# Antibody Fv variants against CheA from Rhodobacterales

A single histidine sits among the helix and loop residues that form this site on the chemotaxis histidine kinase CheA from Rhodobacterales. All structures and outcomes here came from computational prediction, and none was measured in an assay.

Target sequence: MIEHQKDLSYDDRIAQVRKRFIHTLKDRLDDVLNVVQGEPESSGGETHVRKVHRLLHDMSGNAAMLELDTIEQIVRKGVDIAEHVDTTGADLTQTQITALEAIIQDAHAAAAQLREHYSTL

Starting Fv: VH: EVQLQQSGAEVVRSGASVKLSCTASGFDLSKNAIHWVKQRPEKGLEWIGWIYLGTLTLYVPKFQGKATMTADTSSNTAYLQLSSLTSEDTAVYYCNAEILSNIYYEDYWGQGTLVTVSA VL: DIVMTQSQKFMSTSVGDRVSITCKASQNVRTTLAWYQQKPGQSPKLMIYSASNRHTGVPDRFTGSGSGTDFTLTISNMQSEDLADYFCQQDYNRFITFGAGTKLELK

Structure prediction before any mutation:
Amino acid sequence: MIEHQKDLSYDDRIAQVRKRFIHTLKDRLDDVLNVVQGEPESSGGETHVRKVHRLLHDMSGNAAMLELDTIEQIVRKGVDIAEHVDTTGADLTQTQITALEAIIQDAHAAAAQLREHYSTL
Amino acid sequence: EVQLQQSGAEVVRSGASVKLSCTASGFDLSKNAIHWVKQRPEKGLEWIGWIYLGTLTLYVPKFQGKATMTADTSSNTAYLQLSSLTSEDTAVYYCNAEILSNIYYEDYWGQGTLVTVSA
Amino acid sequence: DIVMTQSQKFMSTSVGDRVSITCKASQNVRTTLAWYQQKPGQSPKLMIYSASNRHTGVPDRFTGSGSGTDFTLTISNMQSEDLADYFCQQDYNRFITFGAGTKLELK
């Protein structure tokens, strides 16, 4: 009993982490969307663009590590937009906000398909 | 310097298709959005949509199915294809970009391409 | 769609005049409004962005004002090179729309 629990393979552990990530992905995407749609901030902390960039970059990195290529490819488009703007110190334009919203919607759709697939086991 | 050079005027038959080009110089199309705008005499400006990162597109509903935006990032060229042409498609078509330079956005327009649809 | 209405299609003016061009949005666009100038045979030129900010190189006789639904482009001390079509443009939601334009003409 105890030894069976300790015998989880590396692949089994990765599969458990992947499944948990998939089930939290909706909330993570909702959080990024709220930041994208929120007002720009520049007081004392992270700039608005830097926060968007960090959240998307972390999500892309986790998706890549967990071999969720579809999610990673979609989210990387958002990373590319935010990184480009962040390196210049500019604010996001409405075109860039709209593009990020579209990317997040595509990621939501992909995440929903993953949740459905993994829920059958 | 930054330029958007558009392809030359087109005279095409009703029902045909046409593909317009917009070649960017002085900036990287794979990092910027390209907008397409239609202008008819006495009808003003109509925004068609944008292509961003060379792959991500947004169209106004009226142009969905009429217009197709693509890009070739290796030649730094954006394309607008118009299908099933009618007299309503006779117009000047502009490409436009907002280019990030330091902390400023600069607004650039191509010279426009006249498309004339004949019966 | 957000409809942008420029109620005056033509305006007669003289050099030195103060001219005001109006634009009304069909719904609140906050300050996400631009003004473009276009001369015959030329591409549009951005004059004002975010309702009131002059684009680089635009003379300070051009002033944008308003927010929400009612916007005004004002040209003080009108010059002959200011004779053109002027369009408002909103970018509040994902679909950009333009006003039909106002043409300034000499009296």

Binder residues carry H: (heavy chain) or L: (light chain) and are numbered sequentially along each chain; unprefixed residues are the target's. At the start, CDR-H2 lay against Lys77, Ile81 and the helix from Thr95 to Ile103. CDR-H1 met His84, CDR-H3 covered Thr88 and the following loop, and CDR-L3 reached Gln94 and Thr98. Each variant was built from and compared with the parent, the best design up to that point.

Variant 1. With lysine in place of H:Tyr52, alanine in place of H:Leu56 and phenylalanine in place of H:Leu100, the predicted result was a large loss in binding. The Fv adopted a different pose. H:Tyr52 had lain against Ile81, Thr95, Gln96 and Ala99, whereas the lysine reached Thr98 and formed a salt bridge with Glu101. H:Phe100 took over part of the tyrosine's site, and H:Ala56 lost the leucine's contacts with Ala99 and Ile103. The salt bridge apparently could not repay the disrupted nonpolar packing.

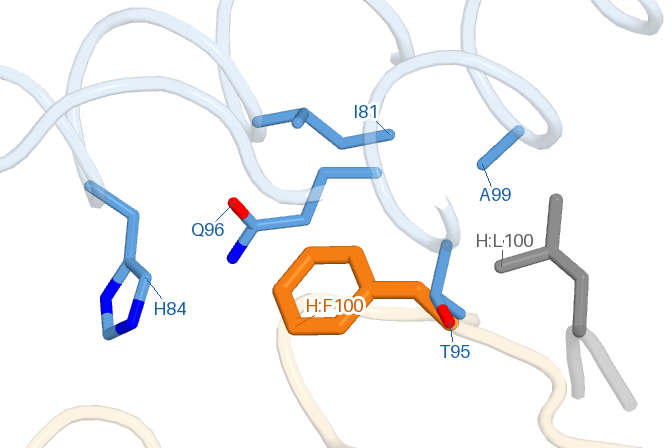
Phenylalanine in place of H:Leu100 near Ile81, Thr95 and Gln96, with the old binder laid onto the new pose (old side chain gray, new orange, target residues blue). Here and below, any dashes link polar atoms that lie close in one sampled model; the description keeps to bonds found in a majority of the models.

Variant 2. Leucine in place of H:Lys31 and glycine in place of H:Ile103 were assessed together, and predicted binding was judged better. H:Ile103 had only grazed Thr88, Gly89 and Ala90, while the glycine made a backbone-to-backbone hydrogen bond with Thr88, perhaps because its flexibility let the loop settle closer. H:Leu31 touched His84 more lightly than the lysine had, and contacts from H:His35 to Thr95 and L:Asp91 to Gln94 faded. Neither substitution was isolated, and both were carried forward.

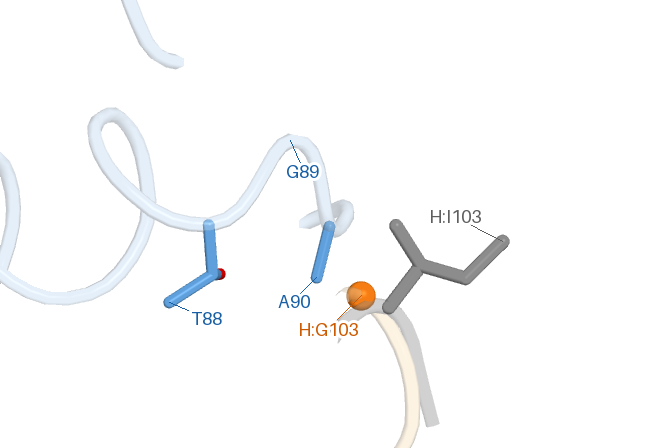
Glycine in place of H:Ile103, beside Thr88, Gly89 and Ala90.

Variant 3. With arginine in place of H:Asn32, threonine in place of H:Tyr52 and tyrosine in place of H:Leu56, the binder was predicted to underperform the parent badly. No reliable pose emerged, so the new contacts were unknown. H:Asn32 had only brushed His84, making the lost ring at H:52 or the added bulk against Ala99 and Ile103 plausible causes.

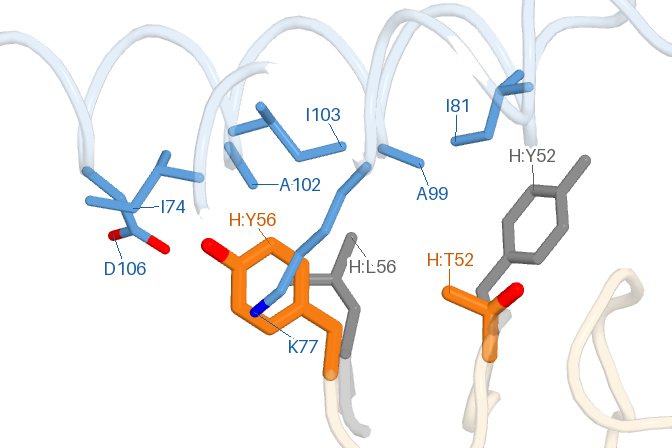
Threonine in place of H:Tyr52 and tyrosine in place of H:Leu56, laid onto the earlier pose near Ile81, Ala99 and Ile103.

Variant 4. Given serine in place of H:Leu100, alanine in place of H:Ser101 and phenylalanine in place of L:Tyr92, the variant was expected to surpass the parent in binding. The leucine had rested against His84, Val85, Thr88 and Ala90 in CDR-H3's part of the site. The serine kept only Thr88 but hydrogen-bonded to it, as suits a small hydroxyl side chain facing a threonine. H:Ala101 newly grazed Thr88, L:Phe92 stayed marginal at Gln94, and H:His35 regained Thr95. All three substitutions entered the parent.

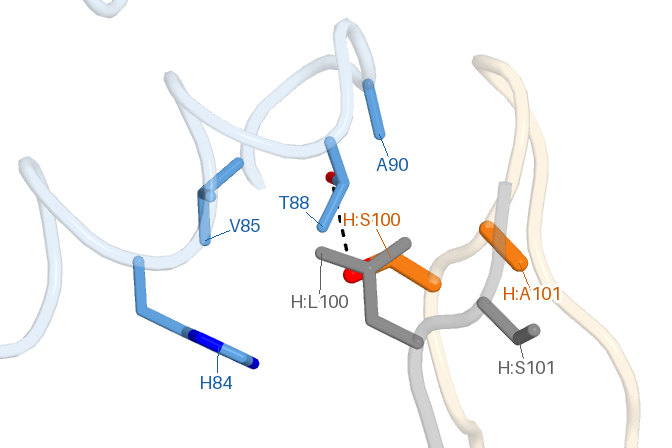
Serine in place of H:Leu100 and alanine in place of H:Ser101, with His84, Val85, Thr88 and Ala90.

Variant 5. The prediction for serine in place of H:Trp50, with leucine in place of L:Asp91, was a large loss in affinity. The complex could not be placed with confidence. The tryptophan had spanned Thr95, Thr98 and Ala99, a stretch of helix too broad for serine to cover. That seemed the likelier cause, as L:Asp91 had only skimmed Gln94, but the two were not separated.

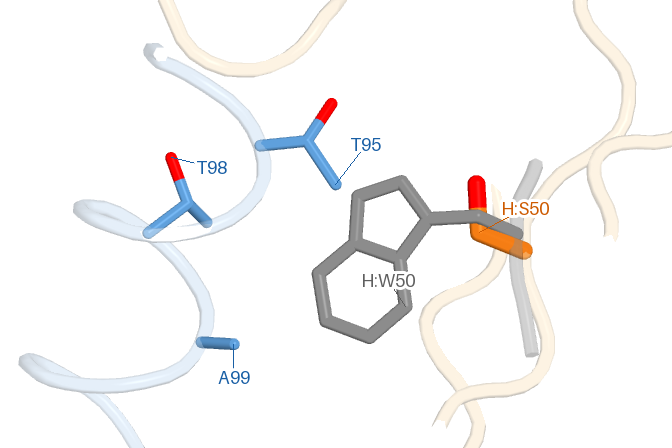
Serine in place of H:Trp50, laid onto the earlier pose against Thr95, Thr98 and Ala99.

Variant 6. For phenylalanine in place of H:Leu53, aspartate in place of H:Gly103 and proline in place of L:Asp91, the modelled result was a loss relative to the parent. Each new residue kept its predecessor's contacts: H:Phe53 with Lys77 and Ile81, H:Asp103 with the Thr88 backbone, and L:Pro91 faintly with Gln94. H:Tyr105 gained packing against Gln96, but H:Tyr52 lost its Thr95 contact and its hydrogen bond to Gln96. The larger residue next door may have nudged it.

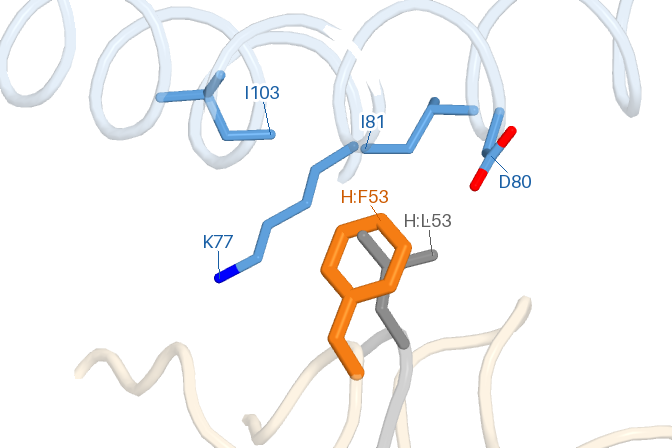
Phenylalanine in place of H:Leu53, near Lys77 and Ile81.

Variant 7. Leucine was restored in place of H:Ser100, and predicted binding was judged worse. The leucine still lay against Thr88 but could not hydrogen-bond to it, and a new bond from the H:Leu31 backbone to His84 did not compensate. This single substitution supported a role for the serine hydroxyl in the gain of variant 4.

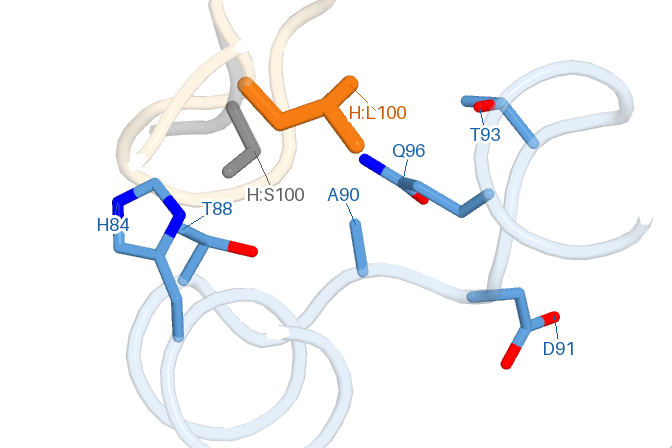
Leucine in place of H:Ser100, near His84, Thr88 and Ala90.

Variant 8. With proline in place of H:Ala101 and aspartate in place of H:Tyr105, the binder was predicted to trail the parent by a wide margin. The tyrosine had covered Ala90 and Thr93 and hydrogen-bonded to Gln96 and the backbone of target Asp91. The shorter, charged aspartate held none of these. H:Pro101 only brushed Thr88 and Ala90, while H:Ser100 lost Thr88 and H:His35 lost Thr95. Both the missing ring and a stiffened CDR-H3 could have contributed.

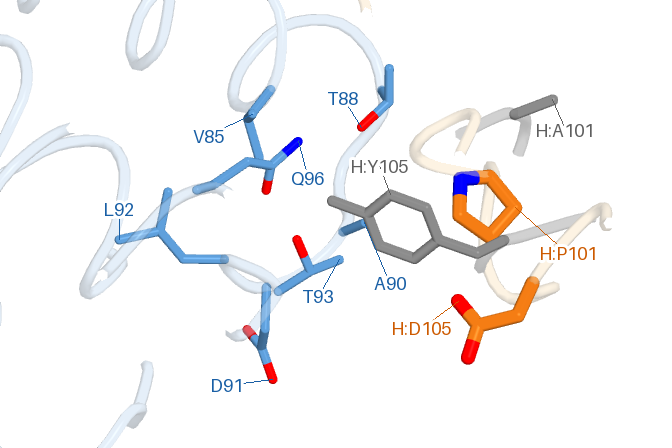
Aspartate in place of H:Tyr105 and proline in place of H:Ala101, with Thr88, Ala90, Asp91, Thr93 and Gln96.

Variant 9. Given phenylalanine in place of H:Leu53 and tyrosine in place of L:Arg94, the variant was expected to fall far short of the parent in binding. L:Tyr94 kept the arginine's contact with Thr98 and added a hydrogen bond to Glu101. H:Phe53 again met Lys77 and Ile81, and H:Tyr52 again lost Thr95 and its Gln96 bond. The recurrence cast suspicion on the phenylalanine, though the contacts did not explain the size of the drop.

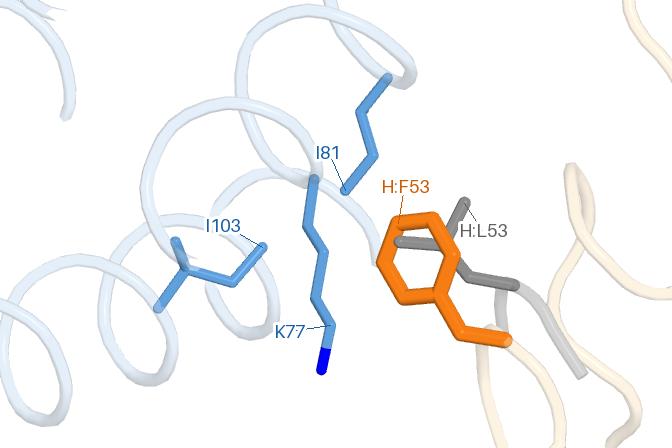
Phenylalanine in place of H:Leu53, with Lys77, Ile81 and Ile103.

Variant 10. Lysine in place of L:Arg94 probably made no real difference to predicted affinity. Both long, positively charged side chains lay against Thr98, suggesting that the guanidinium group was dispensable. The parent kept its arginine.

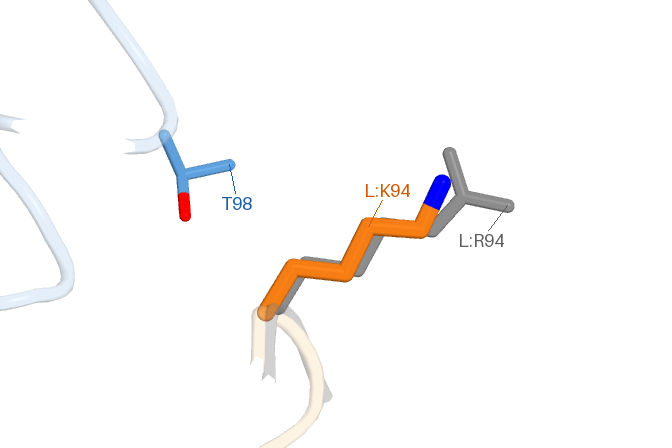
Lysine in place of L:Arg94, beside Thr98.

Variant 11. For aspartate in place of H:Tyr52, the computed result was a large loss in binding. No dependable pose was found. This lone substitution showed how much rested on the position: a short carboxylate presumably could not fill the ring's space among Ile81, Thr95, Gln96 and Ala99, and would be costly to bury there.

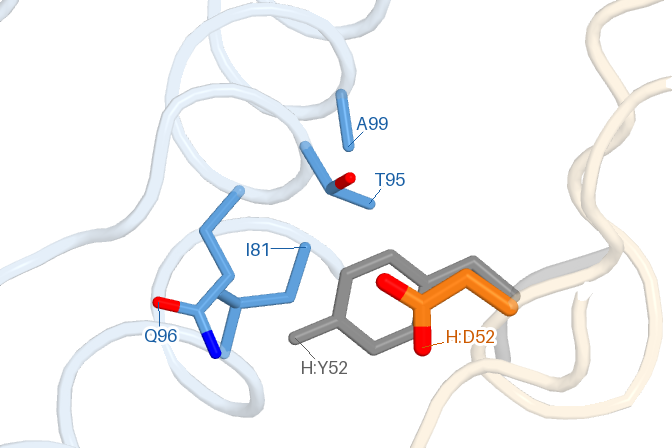
Aspartate in place of H:Tyr52, laid onto the earlier pose among Ile81, Thr95, Gln96 and Ala99.

Variant 12. Asparagine in place of H:Leu58, leucine in place of H:Ser100 and serine in place of H:Ala101 were assessed together, and predicted binding was judged worse. H:Leu100 contacted Thr88 and Ala90 but gave up the serine's hydrogen bond, consistent with variant 7. H:Ser101 drew away from Thr88, and H:Tyr105 lost its bond to the backbone of target Asp91. H:58 stayed at the fringe of Thr98.

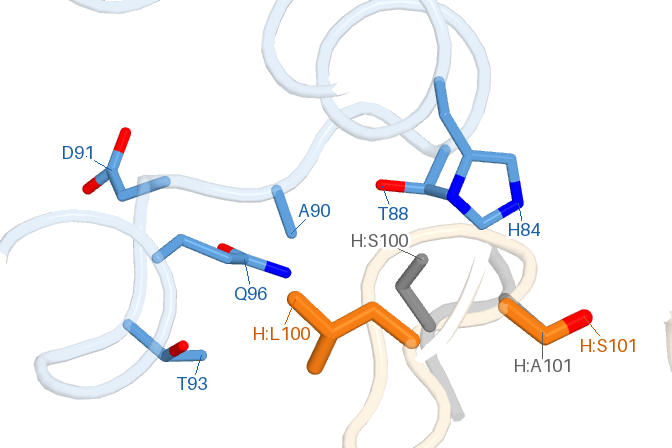
Leucine in place of H:Ser100 and serine in place of H:Ala101, near Thr88, Ala90 and Asp91.

Variant 13. With isoleucine in place of H:Leu29, the binder was predicted to track the parent closely. Neither of these similar CDR-H1 side chains made lasting contact with the target, and the leucine stayed.

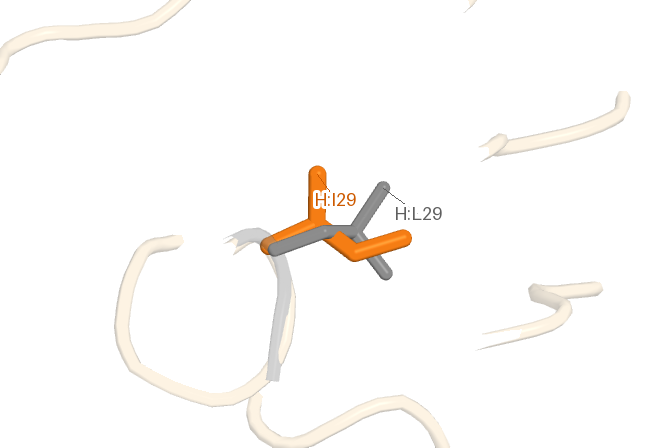
Isoleucine in place of H:Leu29, with no target residue close enough to draw.

Variant 14. Given tyrosine in place of H:Ser30, the variant was expected to bind better than the parent. The serine had not engaged the target, whereas the longer tyrosine lay against Asp80 and hydrogen-bonded to it, a natural pairing for a phenol and a carboxylate. H:Leu31 also gained Asp80. H:Tyr52 lost Thr95 and its Gln96 bond here too, so those losses alone probably did not explain variants 6 and 9. The tyrosine was carried forward.

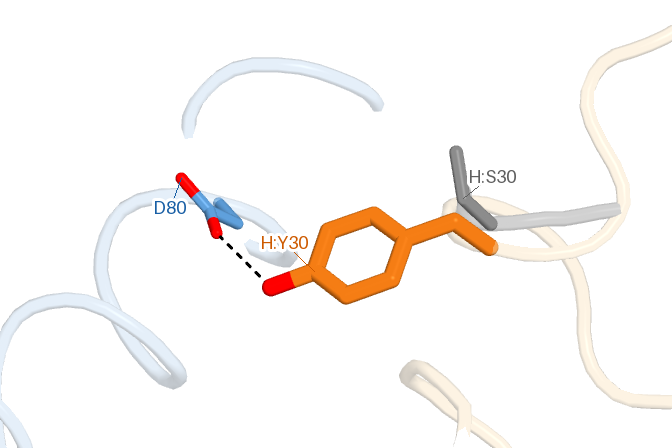
Tyrosine in place of H:Ser30, beside Asp80.

Variant 15. The prediction for histidine in place of H:Tyr52, glutamine in place of H:Leu58 and asparagine in place of L:Asp91 was a large loss in affinity. The pose changed. H:His52 touched Ile81 and hydrogen-bonded to Gln96 but lacked the tyrosine's packing against Gln96 and Ala99, and H:Gln58 left Thr98. L:Asn91 kept the Gln94 contact that the aspartate had by then recovered, adding hydrogen bonds to Thr95 and Thr98. Extra polar contacts apparently could not replace the larger ring.

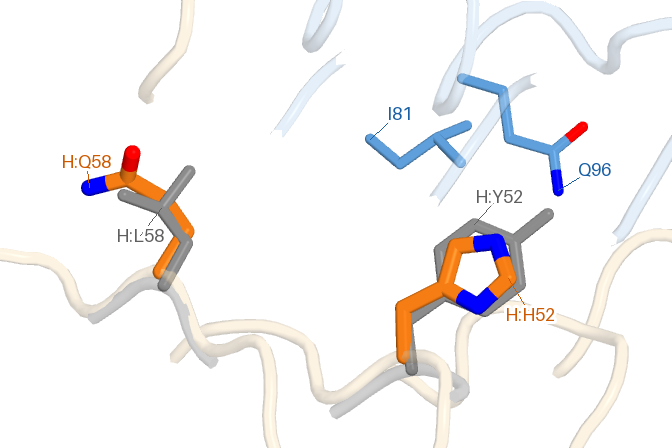
Histidine in place of H:Tyr52 and glutamine in place of H:Leu58, with Ile81 and Gln96 drawn and the old binder laid onto the new pose.

Variant 16. For arginine in place of H:Tyr30, the modelled result was weaker binding than the parent's. Although opposite in charge to Asp80, the arginine made no stable target contact, and H:Leu31 lost Asp80 as well. The rigid ring seemed to suit this spot better than a flexible cation.

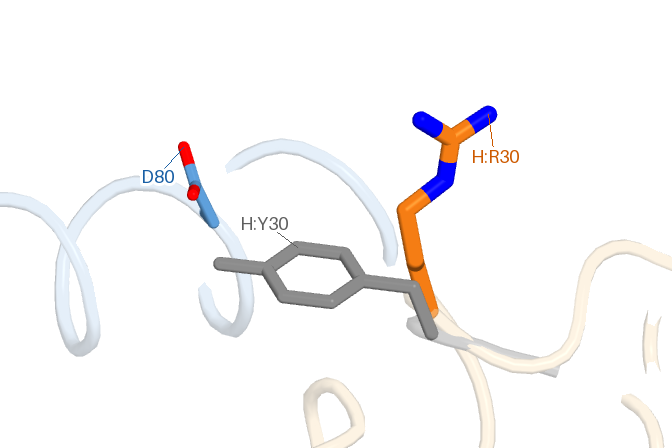
Arginine in place of H:Tyr30, with Asp80.

Variant 17. Lysine in place of H:Leu31 and threonine in place of L:Asp91 were assessed together, and predicted binding was judged equivalent. The lysine kept His84 but not Asp80, and the threonine loosened the Gln94 contact. Both positions appeared tolerant, which hinted that the glycine had mattered more in variant 2. The parent was retained.

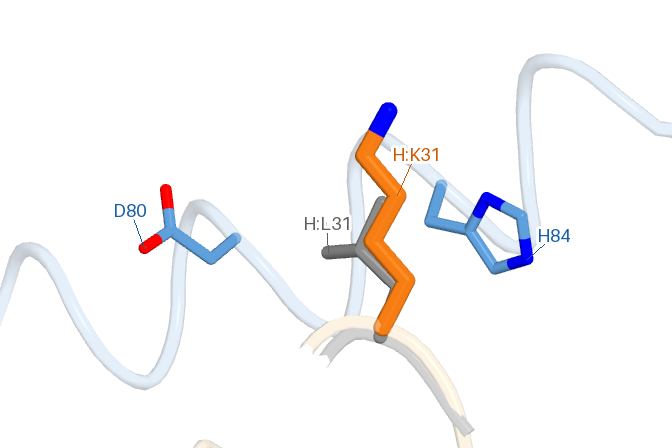
Lysine in place of H:Leu31, near Asp80 and His84.

The best design overall was variant 14, with a confidently modelled interface and predicted binding far better than at the start. It carried the new residues H:Tyr30, H:Leu31, H:Ser100, H:Ala101, H:Gly103 and L:Phe92.

Final Fv: VH: EVQLQQSGAEVVRSGASVKLSCTASGFDLYLNAIHWVKQRPEKGLEWIGWIYLGTLTLYVPKFQGKATMTADTSSNTAYLQLSSLTSEDTAVYYCNAEISANGYYEDYWGQGTLVTVSA VL: DIVMTQSQKFMSTSVGDRVSITCKASQNVRTTLAWYQQKPGQSPKLMIYSASNRHTGVPDRFTGSGSGTDFTLTISNMQSEDLADYFCQQDFNRFITFGAGTKLELK

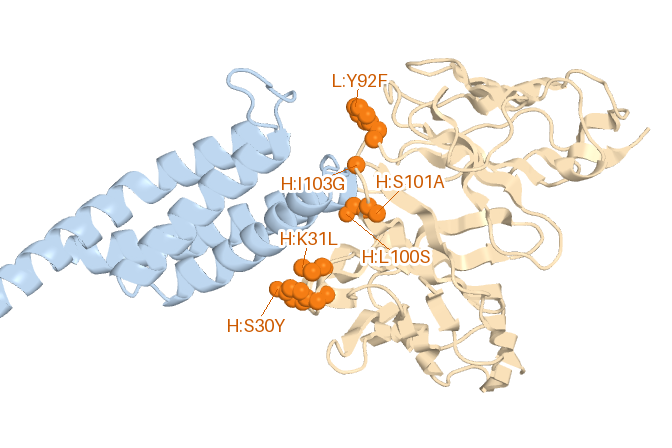
The final complex, with the target pale blue, the binder pale orange and the side chains that differ from the start as orange spheres.

The predictions favored large aromatics at the core: tyrosine at H:52 against Ile81, Gln96 and Ala99 and, on evidence from combined substitutions, tryptophan at H:50 over Thr95, Thr98 and Ala99 and tyrosine at H:105 along the Ala90 to Thr93 loop. Leucines at H:53 and H:56 covered Lys77, Ile81, Ala99 and Ile103. At Thr88 the predictions favored a small hydrogen-bonding serine at H:100, with the backbones of H:Asn102 and H:Gly103 bonding alongside it. At Asp80 they favored tyrosine at H:30. Similar side chains were interchangeable at H:29 and L:94.

The changes to avoid, by these predictions, were smaller or charged replacements for the core aromatics, leucine at H:100, arginine at H:30 and, less certainly, phenylalanine at H:53. New polar contacts did not rescue any variant that gave up H:Tyr52.